# Shaping a minibinder against Rho GTPase-activating protein 1

How can a small helical protein cover a patch of aromatic side chains while accommodating the charged and polar groups around it? Burying oily surface is generally favorable, but burying a charge without a partner is costly. This is the problem posed by a largely helical site on Rho GTPase-activating protein 1 from Protacanthopterygii.

Target sequence, possibly a single domain: MEGDVDKQRKLILQGQLSGATMQKQHQRNYNRWLCRARAEDLSDIAALKALYQTGVDIYGRTVMVLVGRNVPVNLIDMEKALLYFIHVMDHITVKEYVMVYFHTLTEERNHLDSEFLKKLYEIVDAKFKNNLKAFYFVHPSFRSKVSTWFFTTFSVSGLKEKVHHIENLRQLFSCILPEQIDIPPFVLDYDARV

Starting minibinder: MSKEEKWRRFMEILTELMEFVERMMRELPSSMSAEELLEEMKKDGEYQRIRRKMRDHLMKASGGEMTEEEIYRLFELKVYMRIKELKRQ

Folding the sequences together gives this model.
Amino acid sequence: MEGDVDKQRKLILQGQLSGATMQKQHQRNYNRWLCRARAEDLSDIAALKALYQTGVDIYGRTVMVLVGRNVPVNLIDMEKALLYFIHVMDHITVKEYVMVYFHTLTEERNHLDSEFLKKLYEIVDAKFKNNLKAFYFVHPSFRSKVSTWFFTTFSVSGLKEKVHHIENLRQLFSCILPEQIDIPPFVLDYDARV
Amino acid sequence: MSKEEKWRRFMEILTELMEFVERMMRELPSSMSAEELLEEMKKDGEYQRIRRKMRDHLMKASGGEMTEEEIYRLFELKVYMRIKELKRQ
């Protein structure tokens, strides 16, 4: 198993695999992760209320919310967090969707590092990237803007153009009506002061 | 330093980095793997100089929130992914 992965990686690096072959292998790997996600007890992650579906945007696209402060990276199994993300998002990503990421009042204990984000990006099916139409990064810090820019600038799918840094909720409401999005109270409190 | 100045300076240093990577890609043998190209670039004094500039700026602009280790990991990842992007062209 491990030797097969190394062999495939070497072939990709040598540029000998066709695009269709690499996509097929990527799909198989995603399906392995999805099967794990469906089998695993993820109730401890679900209880965090970190990722949830809410309404739709002005174009009728599904709105998904991710609450950064609700992810205590140092206290949970981040592989289970990855499995939960896949489990929740698999049926959402079959059609056009947008993400609203509340970075509001995140601390070091909530920091999603570049290695986790790279792993997520490499594992998820192409539909996750292709059907994402906007990613609203709400209340970003300088560090988070830098990290986002480093992560997104090499994306083939044009992820950089989809990321919108939102300094206040008024900016968000031009695209997602307030009644369509369930916003945590601490986010509303923070935004009232900016 | 204002938020706008922090970002402008970050983008200036990053542009310098991308120009360095593009130049090195033109000068180094196209037969080298992305991993080999990265290791060769890391040995270059200009890579190290730009990396120090980025470290110094990001540590200051983030009020110490970003560490040298985090910055170097992001810097190296960006270079590697840019190399891979250019090899696909």

All structures and binding outcomes here are computed, and none has been checked by experiment. The binder has 89 residues, so every residue numbered above 100 belongs to the target. Each variant is made from, and compared with, the best design so far, called the parent.

## 1. K6R+E70N

Problem: What follows from K6R+E70N, which keeps a positive charge in helix 1 and removes a negative one from helix 4?

Solution: Predicted binding is weaker, and the starting design stays. In the parent, K6 rests against target F142, while E70 forms a hydrogen bond with H111 and a salt bridge with R143. The variant cannot be placed reliably on the target, so loss of that charge pairing is only a possible cause.

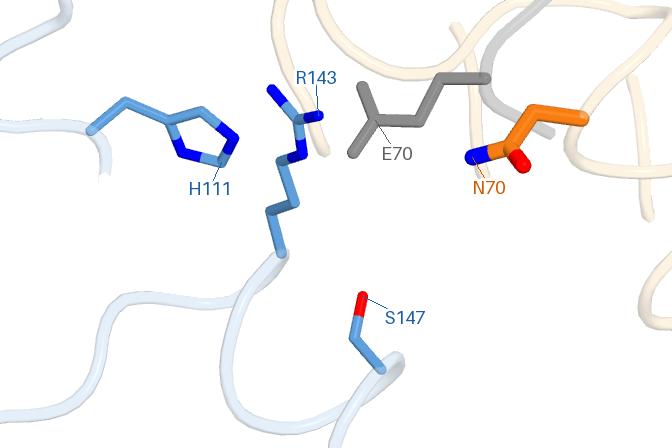
E70N beside target H111, R143 and S147, with the old side chain gray, the new one orange and target residues blue. Only one of the repeated predictions is pictured each time, with dashes for its possible hydrogen bonds; only those that persist from model to model count as bonds in the text.

## 2. M18K+K78A

Problem: M18K+K78A adds a lysine to helix 1 and trims one from helix 4. How does the design fare?

Solution: The modelled interface improves, making this the new parent. M18 had no steady partner, whereas K18 lies against target F154. A78 gives up lysine's packing and hydrogen bond with T153, keeps F150 and gains F154. A small methyl group may let these rings sit closer, though neither edit is tested alone.

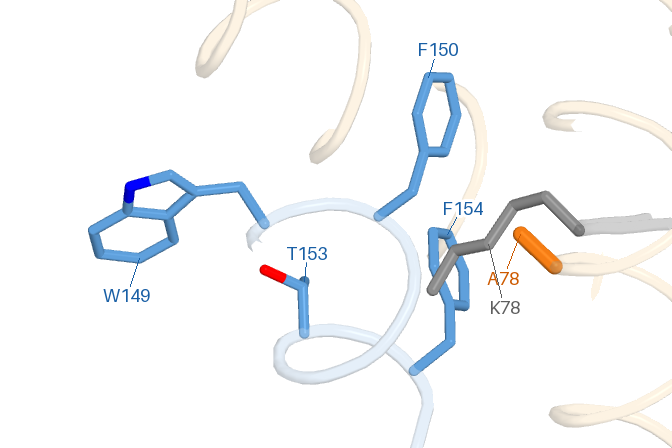
K78A with target W149, F150, T153 and F154.

## 3. K18M+A78K+K84E

Problem: What happens when K18M+A78K+K84E undoes both edits and reverses a charge in helix 4?

Solution: The combination is predicted to diminish binding and is dropped. M18 loses target F154, K78 still meets F150 and F154, and position 84 has no steady contact in either form. The binder also shifts, pairing its K3 with target E167. The result fits a preference for K18 with A78, although K84E clouds the comparison.

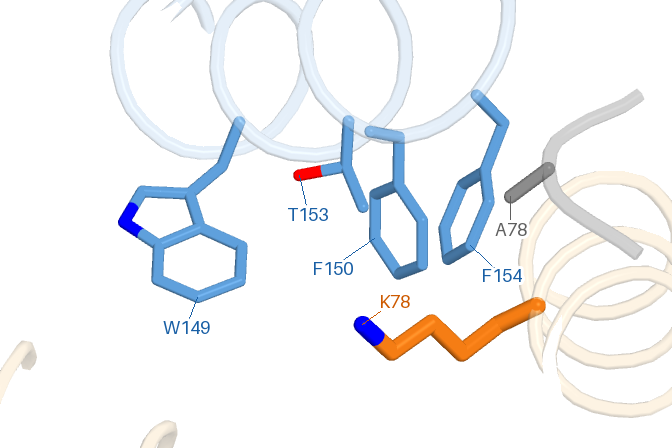
A78K with target W149, F150, T153 and F154.

## 4. E65Y+R82L

Problem: E65Y+R82L replaces charged residues in a loop and helix 4 with more hydrophobic ones. What is the effect?

Solution: Predicted binding is much weaker, so the parent stands. E65 lay against target R143, but Y65 finds no lasting partner. L82 touches F154 as arginine did, and binder M81 gains Y121. Removing an acid near R143 may hurt, but its share cannot be separated from that of R82L.

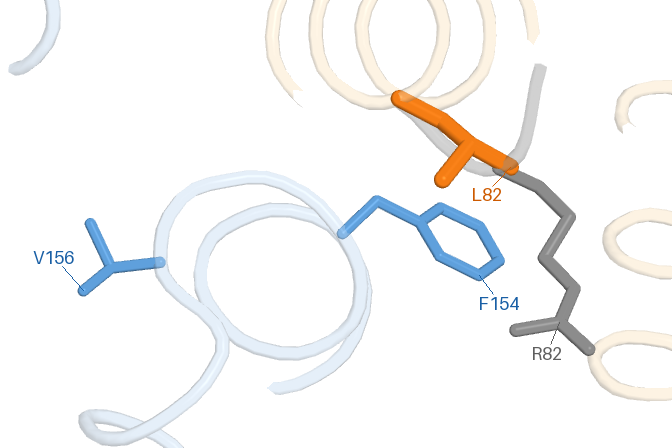
R82L near target F154 and V156.

## 5. M66Y

Problem: How does the loop before helix 4 respond to M66Y alone?

Solution: The modelled interface deteriorates, and methionine stays. Y66 retains the packing against target R143 and V146, and adds hydrogen bonds to S147 and the R143 backbone. These contacts do not explain the decline. Perhaps a rigid ring fits less comfortably than a flexible chain, or the new bonds fail to repay the cost of displacing water.

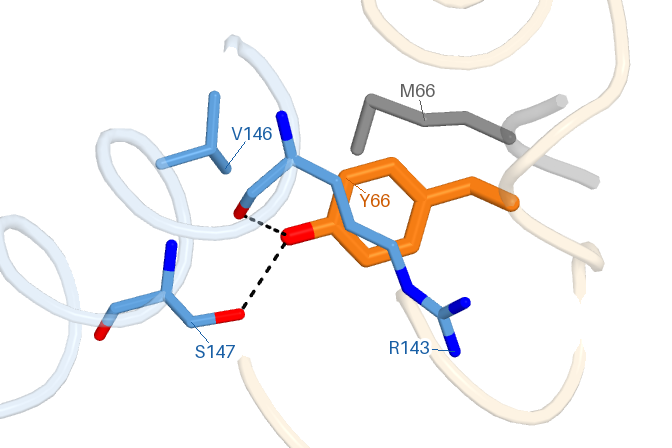
M66Y beside target R143, V146 and S147.

## 6. F10Y+K18W

Problem: What comes of F10Y+K18W, which gives helix 1 a hydroxyl and a bulky indole ring?

Solution: Predicted binding is far weaker, and neither edit is kept. Binder F10 sat against target V146, W149 and F150, with K18 on F154. No dependable bound arrangement emerges for the variant. A polar group in that oily cluster or crowding at F154 could be responsible.

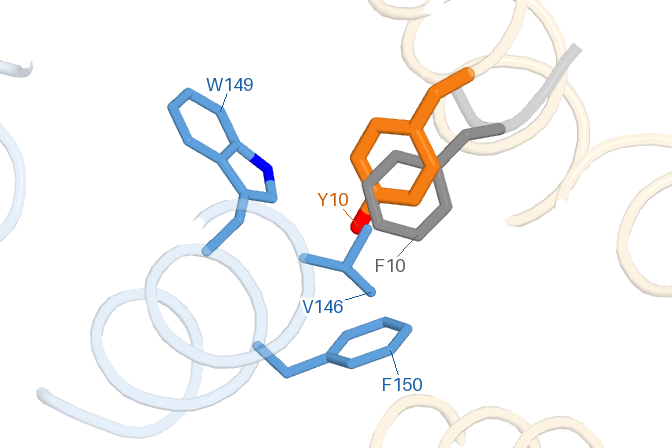
F10Y with target V146, W149 and F150.

## 7. S62T+E70K

Problem: S62T+E70K adds a methyl group in helix 3 and reverses a charge in helix 4. Which way does the prediction move?

Solution: The pair is predicted to diminish binding, leaving the parent in place. T62 presses on target F142, which serine only grazed. K70 forms a salt bridge with E108 but puts positive charge beside R143, the former partner of E70. Repulsion is plausible, though either edit could contribute.

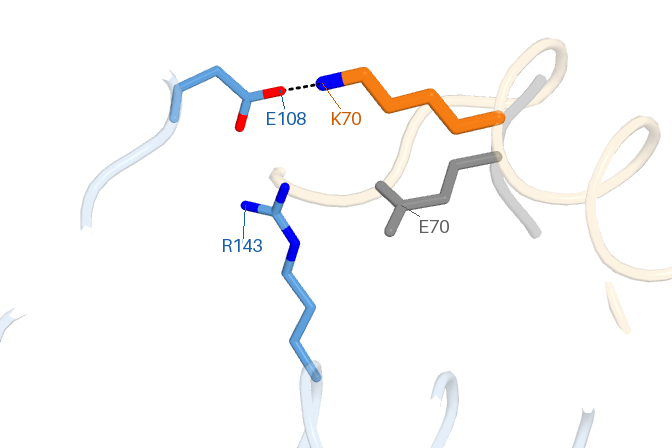
E70K with target E108 and R143.

## 8. L14R+L74V

Problem: What results when L14R+L74V replaces leucines in helices 1 and 4?

Solution: Predicted binding is weaker, so both leucines remain. L14 covered target F150 and F154; R14 keeps F154 and hydrogen-bonds to T153 but leaves F150. The shorter V74 still reaches F150, and binder M81 picks up Y121. Thinner hydrophobic cover over F150 may outweigh these additions.

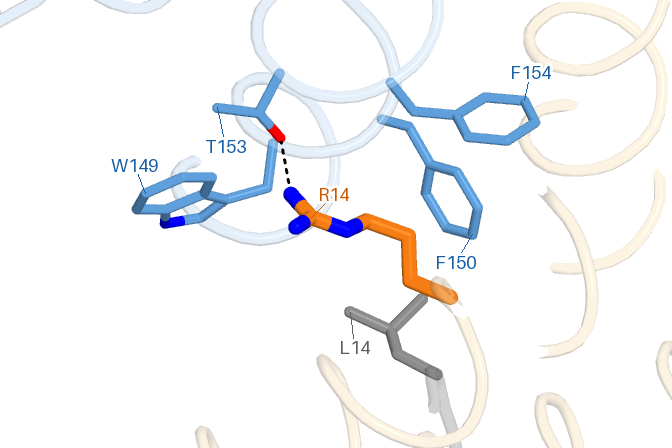
L14R with target W149, F150, T153 and F154.

## 9. E85Y

Problem: What does E85Y do near the end of helix 4?

Solution: Predicted binding is essentially unchanged, and the parent is retained. E85 only brushed target V156, while Y85 lies against S157 and binder M81 gains S155. This edge of the site appears to tolerate either an acid or an aromatic ring.

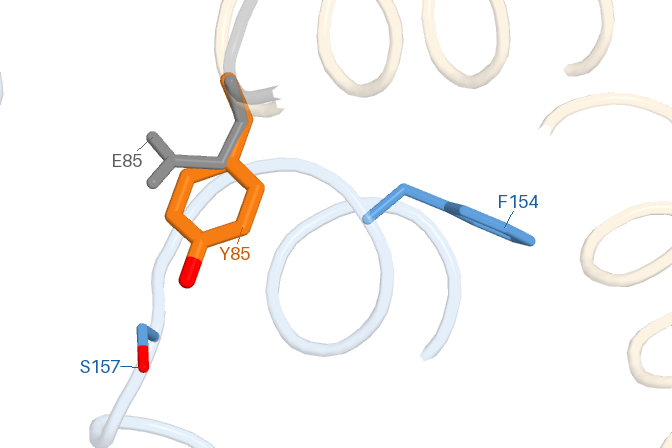
E85Y near target F154 and S157, with the old binder overlaid on the new pose.

## 10. L14W+E70R

Problem: L14W+E70R enlarges a helix 1 side chain and makes a helix 4 acid basic. How does it compare?

Solution: The modelled interface deteriorates sharply, and the variant is discarded. W14 keeps target F150 and reaches W149 and T153, but loses leucine's contact with F154. R70 turns the salt bridge with R143 into a meeting of like charges. Every replacement of E70 so far accompanies a decline, suggesting that the acid matters, although each has come with another edit.

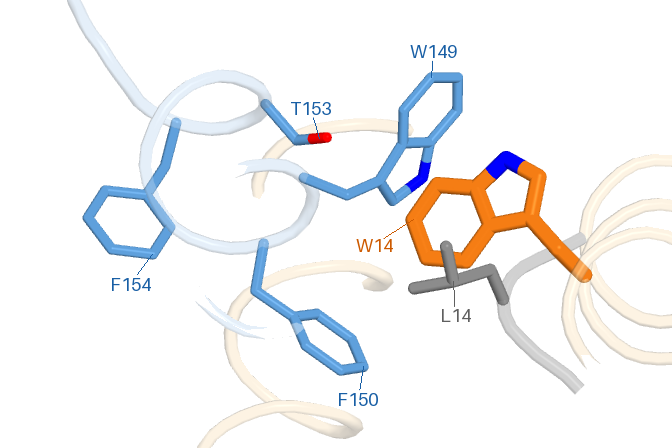
L14W with target W149, F150, T153 and F154.

## 11. S62T

Problem: What does the helix 3 edit S62T do by itself?

Solution: It is predicted to diminish binding, so serine stays. A glancing touch on target F142 becomes fuller packing, which does not account for the loss. Threonine's branched side chain may suit this helical position poorly. The decline in variant 7 therefore cannot be assigned to E70K alone.

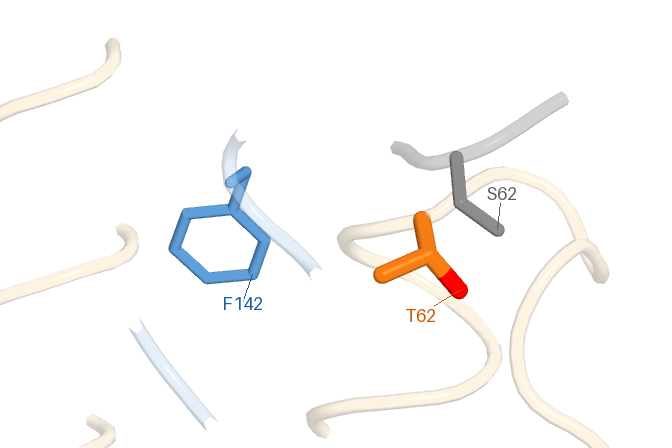
S62T beside target F142.

## 12. S62L+E65N

Problem: How does S62L+E65N fare, with leucine in helix 3 and a neutral amide in the following loop?

Solution: Predicted binding is weaker, and the parent carries on. L62 packs against target F142 and R143, going beyond serine's light touch on F142, while N65 retains little of glutamate's contact with R143. As with threonine, extra bulk at 62 may be unwelcome, but losing the acid could matter too.

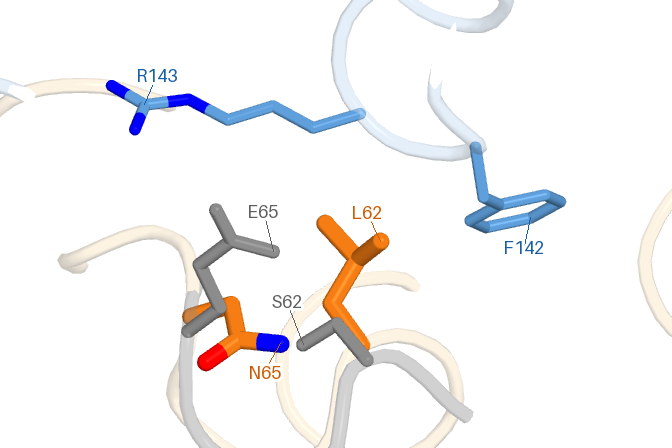
S62L+E65N with target F142 and R143.

## 13. Y80W

Problem: What happens when Y80W exchanges one aromatic residue for another in helix 4?

Solution: Predicted binding is much stronger, and this variant becomes the parent. Y80 made no consistent contact, whereas W80 lies across target K118, Y121 and E122. Binder M66 also gains F142. The larger indole probably reaches a surface that tyrosine could not cover, formed by the Y121 ring and the carbon portions of its charged neighbors.

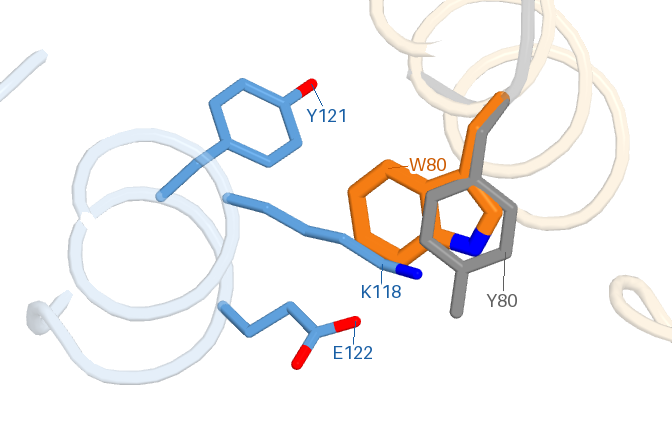
Y80W with target K118, Y121 and E122, with the old binder overlaid on the new pose.

## 14. S2T+W7Q

Problem: S2T+W7Q alters the N-terminal loop and replaces a helix 1 ring with an amide. What follows?

Solution: The pair is predicted to boost binding, and both edits are carried forward. Position 2 has no steady partner before or after. W7 touched target F142, K145, V146 and W149, whereas Q7 keeps only W149. Elsewhere, binder M11 gains T153 and L74 gains V146, while M81 leaves F154 and E35 approaches the like-charged E122. Removing bulk may let the helices settle differently, but these mixed changes give no clear explanation.

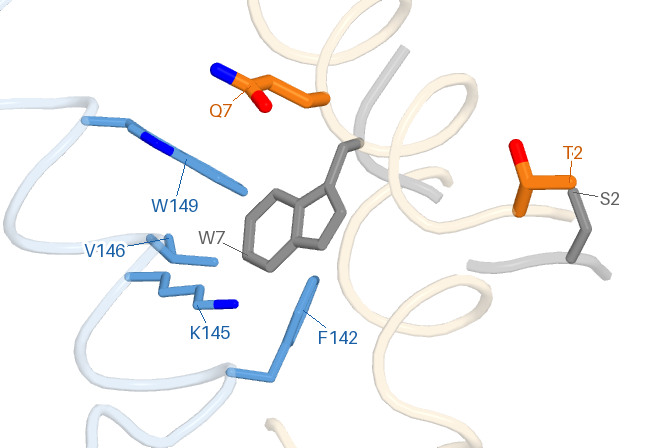
S2T+W7Q with target F142, K145, V146 and W149.

## 15. K18Q+M66Y

Problem: What is the effect of K18Q+M66Y, which neutralizes a helix 1 lysine and puts tyrosine in the loop?

Solution: Predicted binding is far weaker, so neither edit survives. Q18 still touches target F154. Y66 keeps R143 and V146 and hydrogen-bonds to the R143 backbone, but lacks methionine's contact with F142. Amid other gains and losses, binder M11 leaves T153 and E65 loses a backbone hydrogen bond with R143. The result echoes variant 5, and its greater size could reflect K18Q or the different parent.

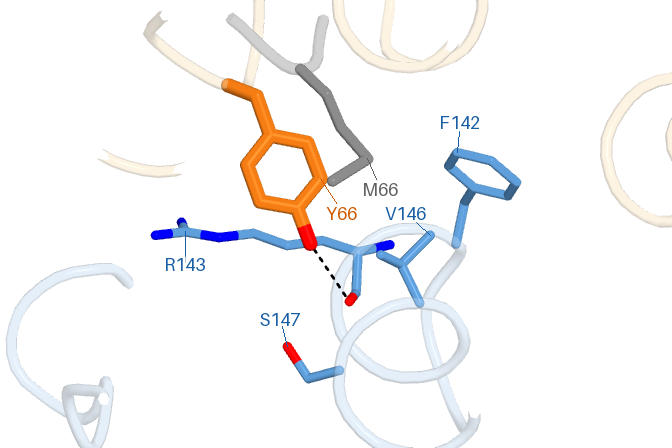
M66Y with target F142, R143, V146 and S147.

## 16. S62N+L74N

Problem: How does the design respond to S62N+L74N, placing asparagines in helices 3 and 4?

Solution: The modelled interface deteriorates markedly, and the parent is kept. L74 nestled among target V146, S147, F150 and F151; N74 hydrogen-bonds to S147 but packs only against F150. Position 62 stays on F142. Binder M81 gains L117, but F10, M11 and A61 lose V146, W149 and F142, respectively. A polar amide probably suits leucine's oily surroundings poorly, though S62N may add to the damage.

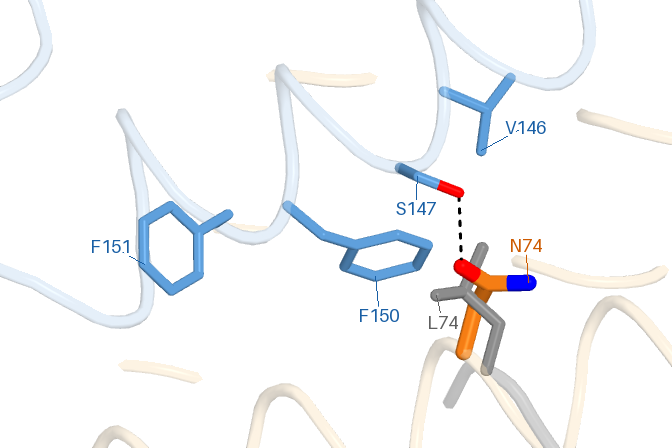
L74N with target V146, S147, F150 and F151.

## 17. K3E+Q7R+R73E

Problem: K3E+Q7R+R73E redistributes charge along helices 1 and 4. What is the outcome?

Solution: The modelled interface improves, and all three edits are kept. K3 sat near the like-charged target K145, whereas E3 forms a salt bridge with it and also touches W149. R7 preserves glutamine's contact with W149. E73 packs against and hydrogen-bonds to S114, which arginine scarcely reached. Among other shifts, binder E85 gains a hydrogen bond to S157, while E65 loses a salt bridge with R143. Better polar matching is a reasonable inference, with no single edit isolated.

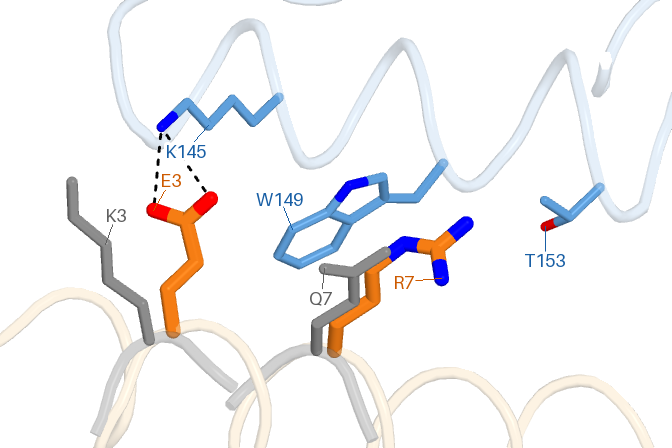
K3E+Q7R with target K145, W149 and T153.

## The final design

Variant 17 is the best overall, with predicted binding far stronger than at the start and a confidently modelled interface. Relative to the starting design, it carries S2T+K3E+W7R+M18K+R73E+K78A+Y80W.

Final sequence: MTEEEKRRRFMEILTELKEFVERMMRELPSSMSAEELLEEMKKDGEYQRIRRKMRDHLMKASGGEMTEEEIYELFELAVWMRIKELKRQ

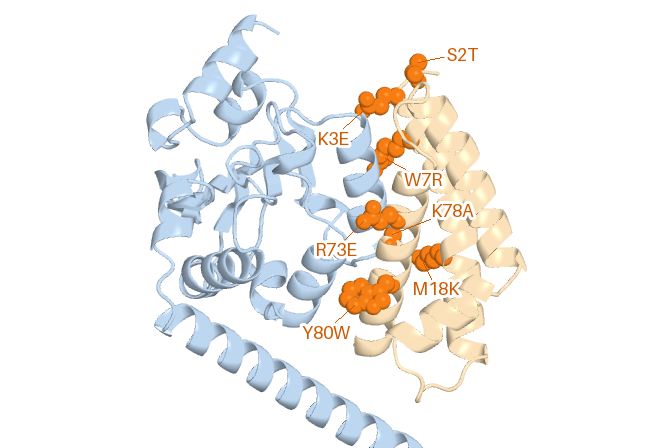
The final complex, with the target pale blue, the binder pale orange and side chains that differ from the start as orange spheres.

## What this target wants from a binder

The predictions favor a hydrophobic center, with binder F10, M11, L14, L74 and A78 covering target V146, W149, F150, F151 and F154. Small A78 is favored together with K18, which reaches F154. The clearest single gain is tryptophan at 80, spanning target K118, Y121 and E122. Near target F142 and R143, single edits support small serine at 62 and flexible methionine at 66.

Around this center, the models favor complementary polar groups: binder E3 with target K145, E70 with R143, and E73 with S114. These preferences come from combined edits and are individually less certain. The final model also pairs binder K84 with target E122, and E85 with K129, although tyrosine at 85 fares about as well in an earlier parent.

The predictions argue against enlarging 62 or placing tyrosine at 66 and, more tentatively, against added polarity at 10, 14 or 74, tryptophan at 7, 14 or 18, and removing the acid at 70. Extra contacts alone are a poor guide, since both new hydrogen bonds and fuller packing can accompany weaker predicted binding.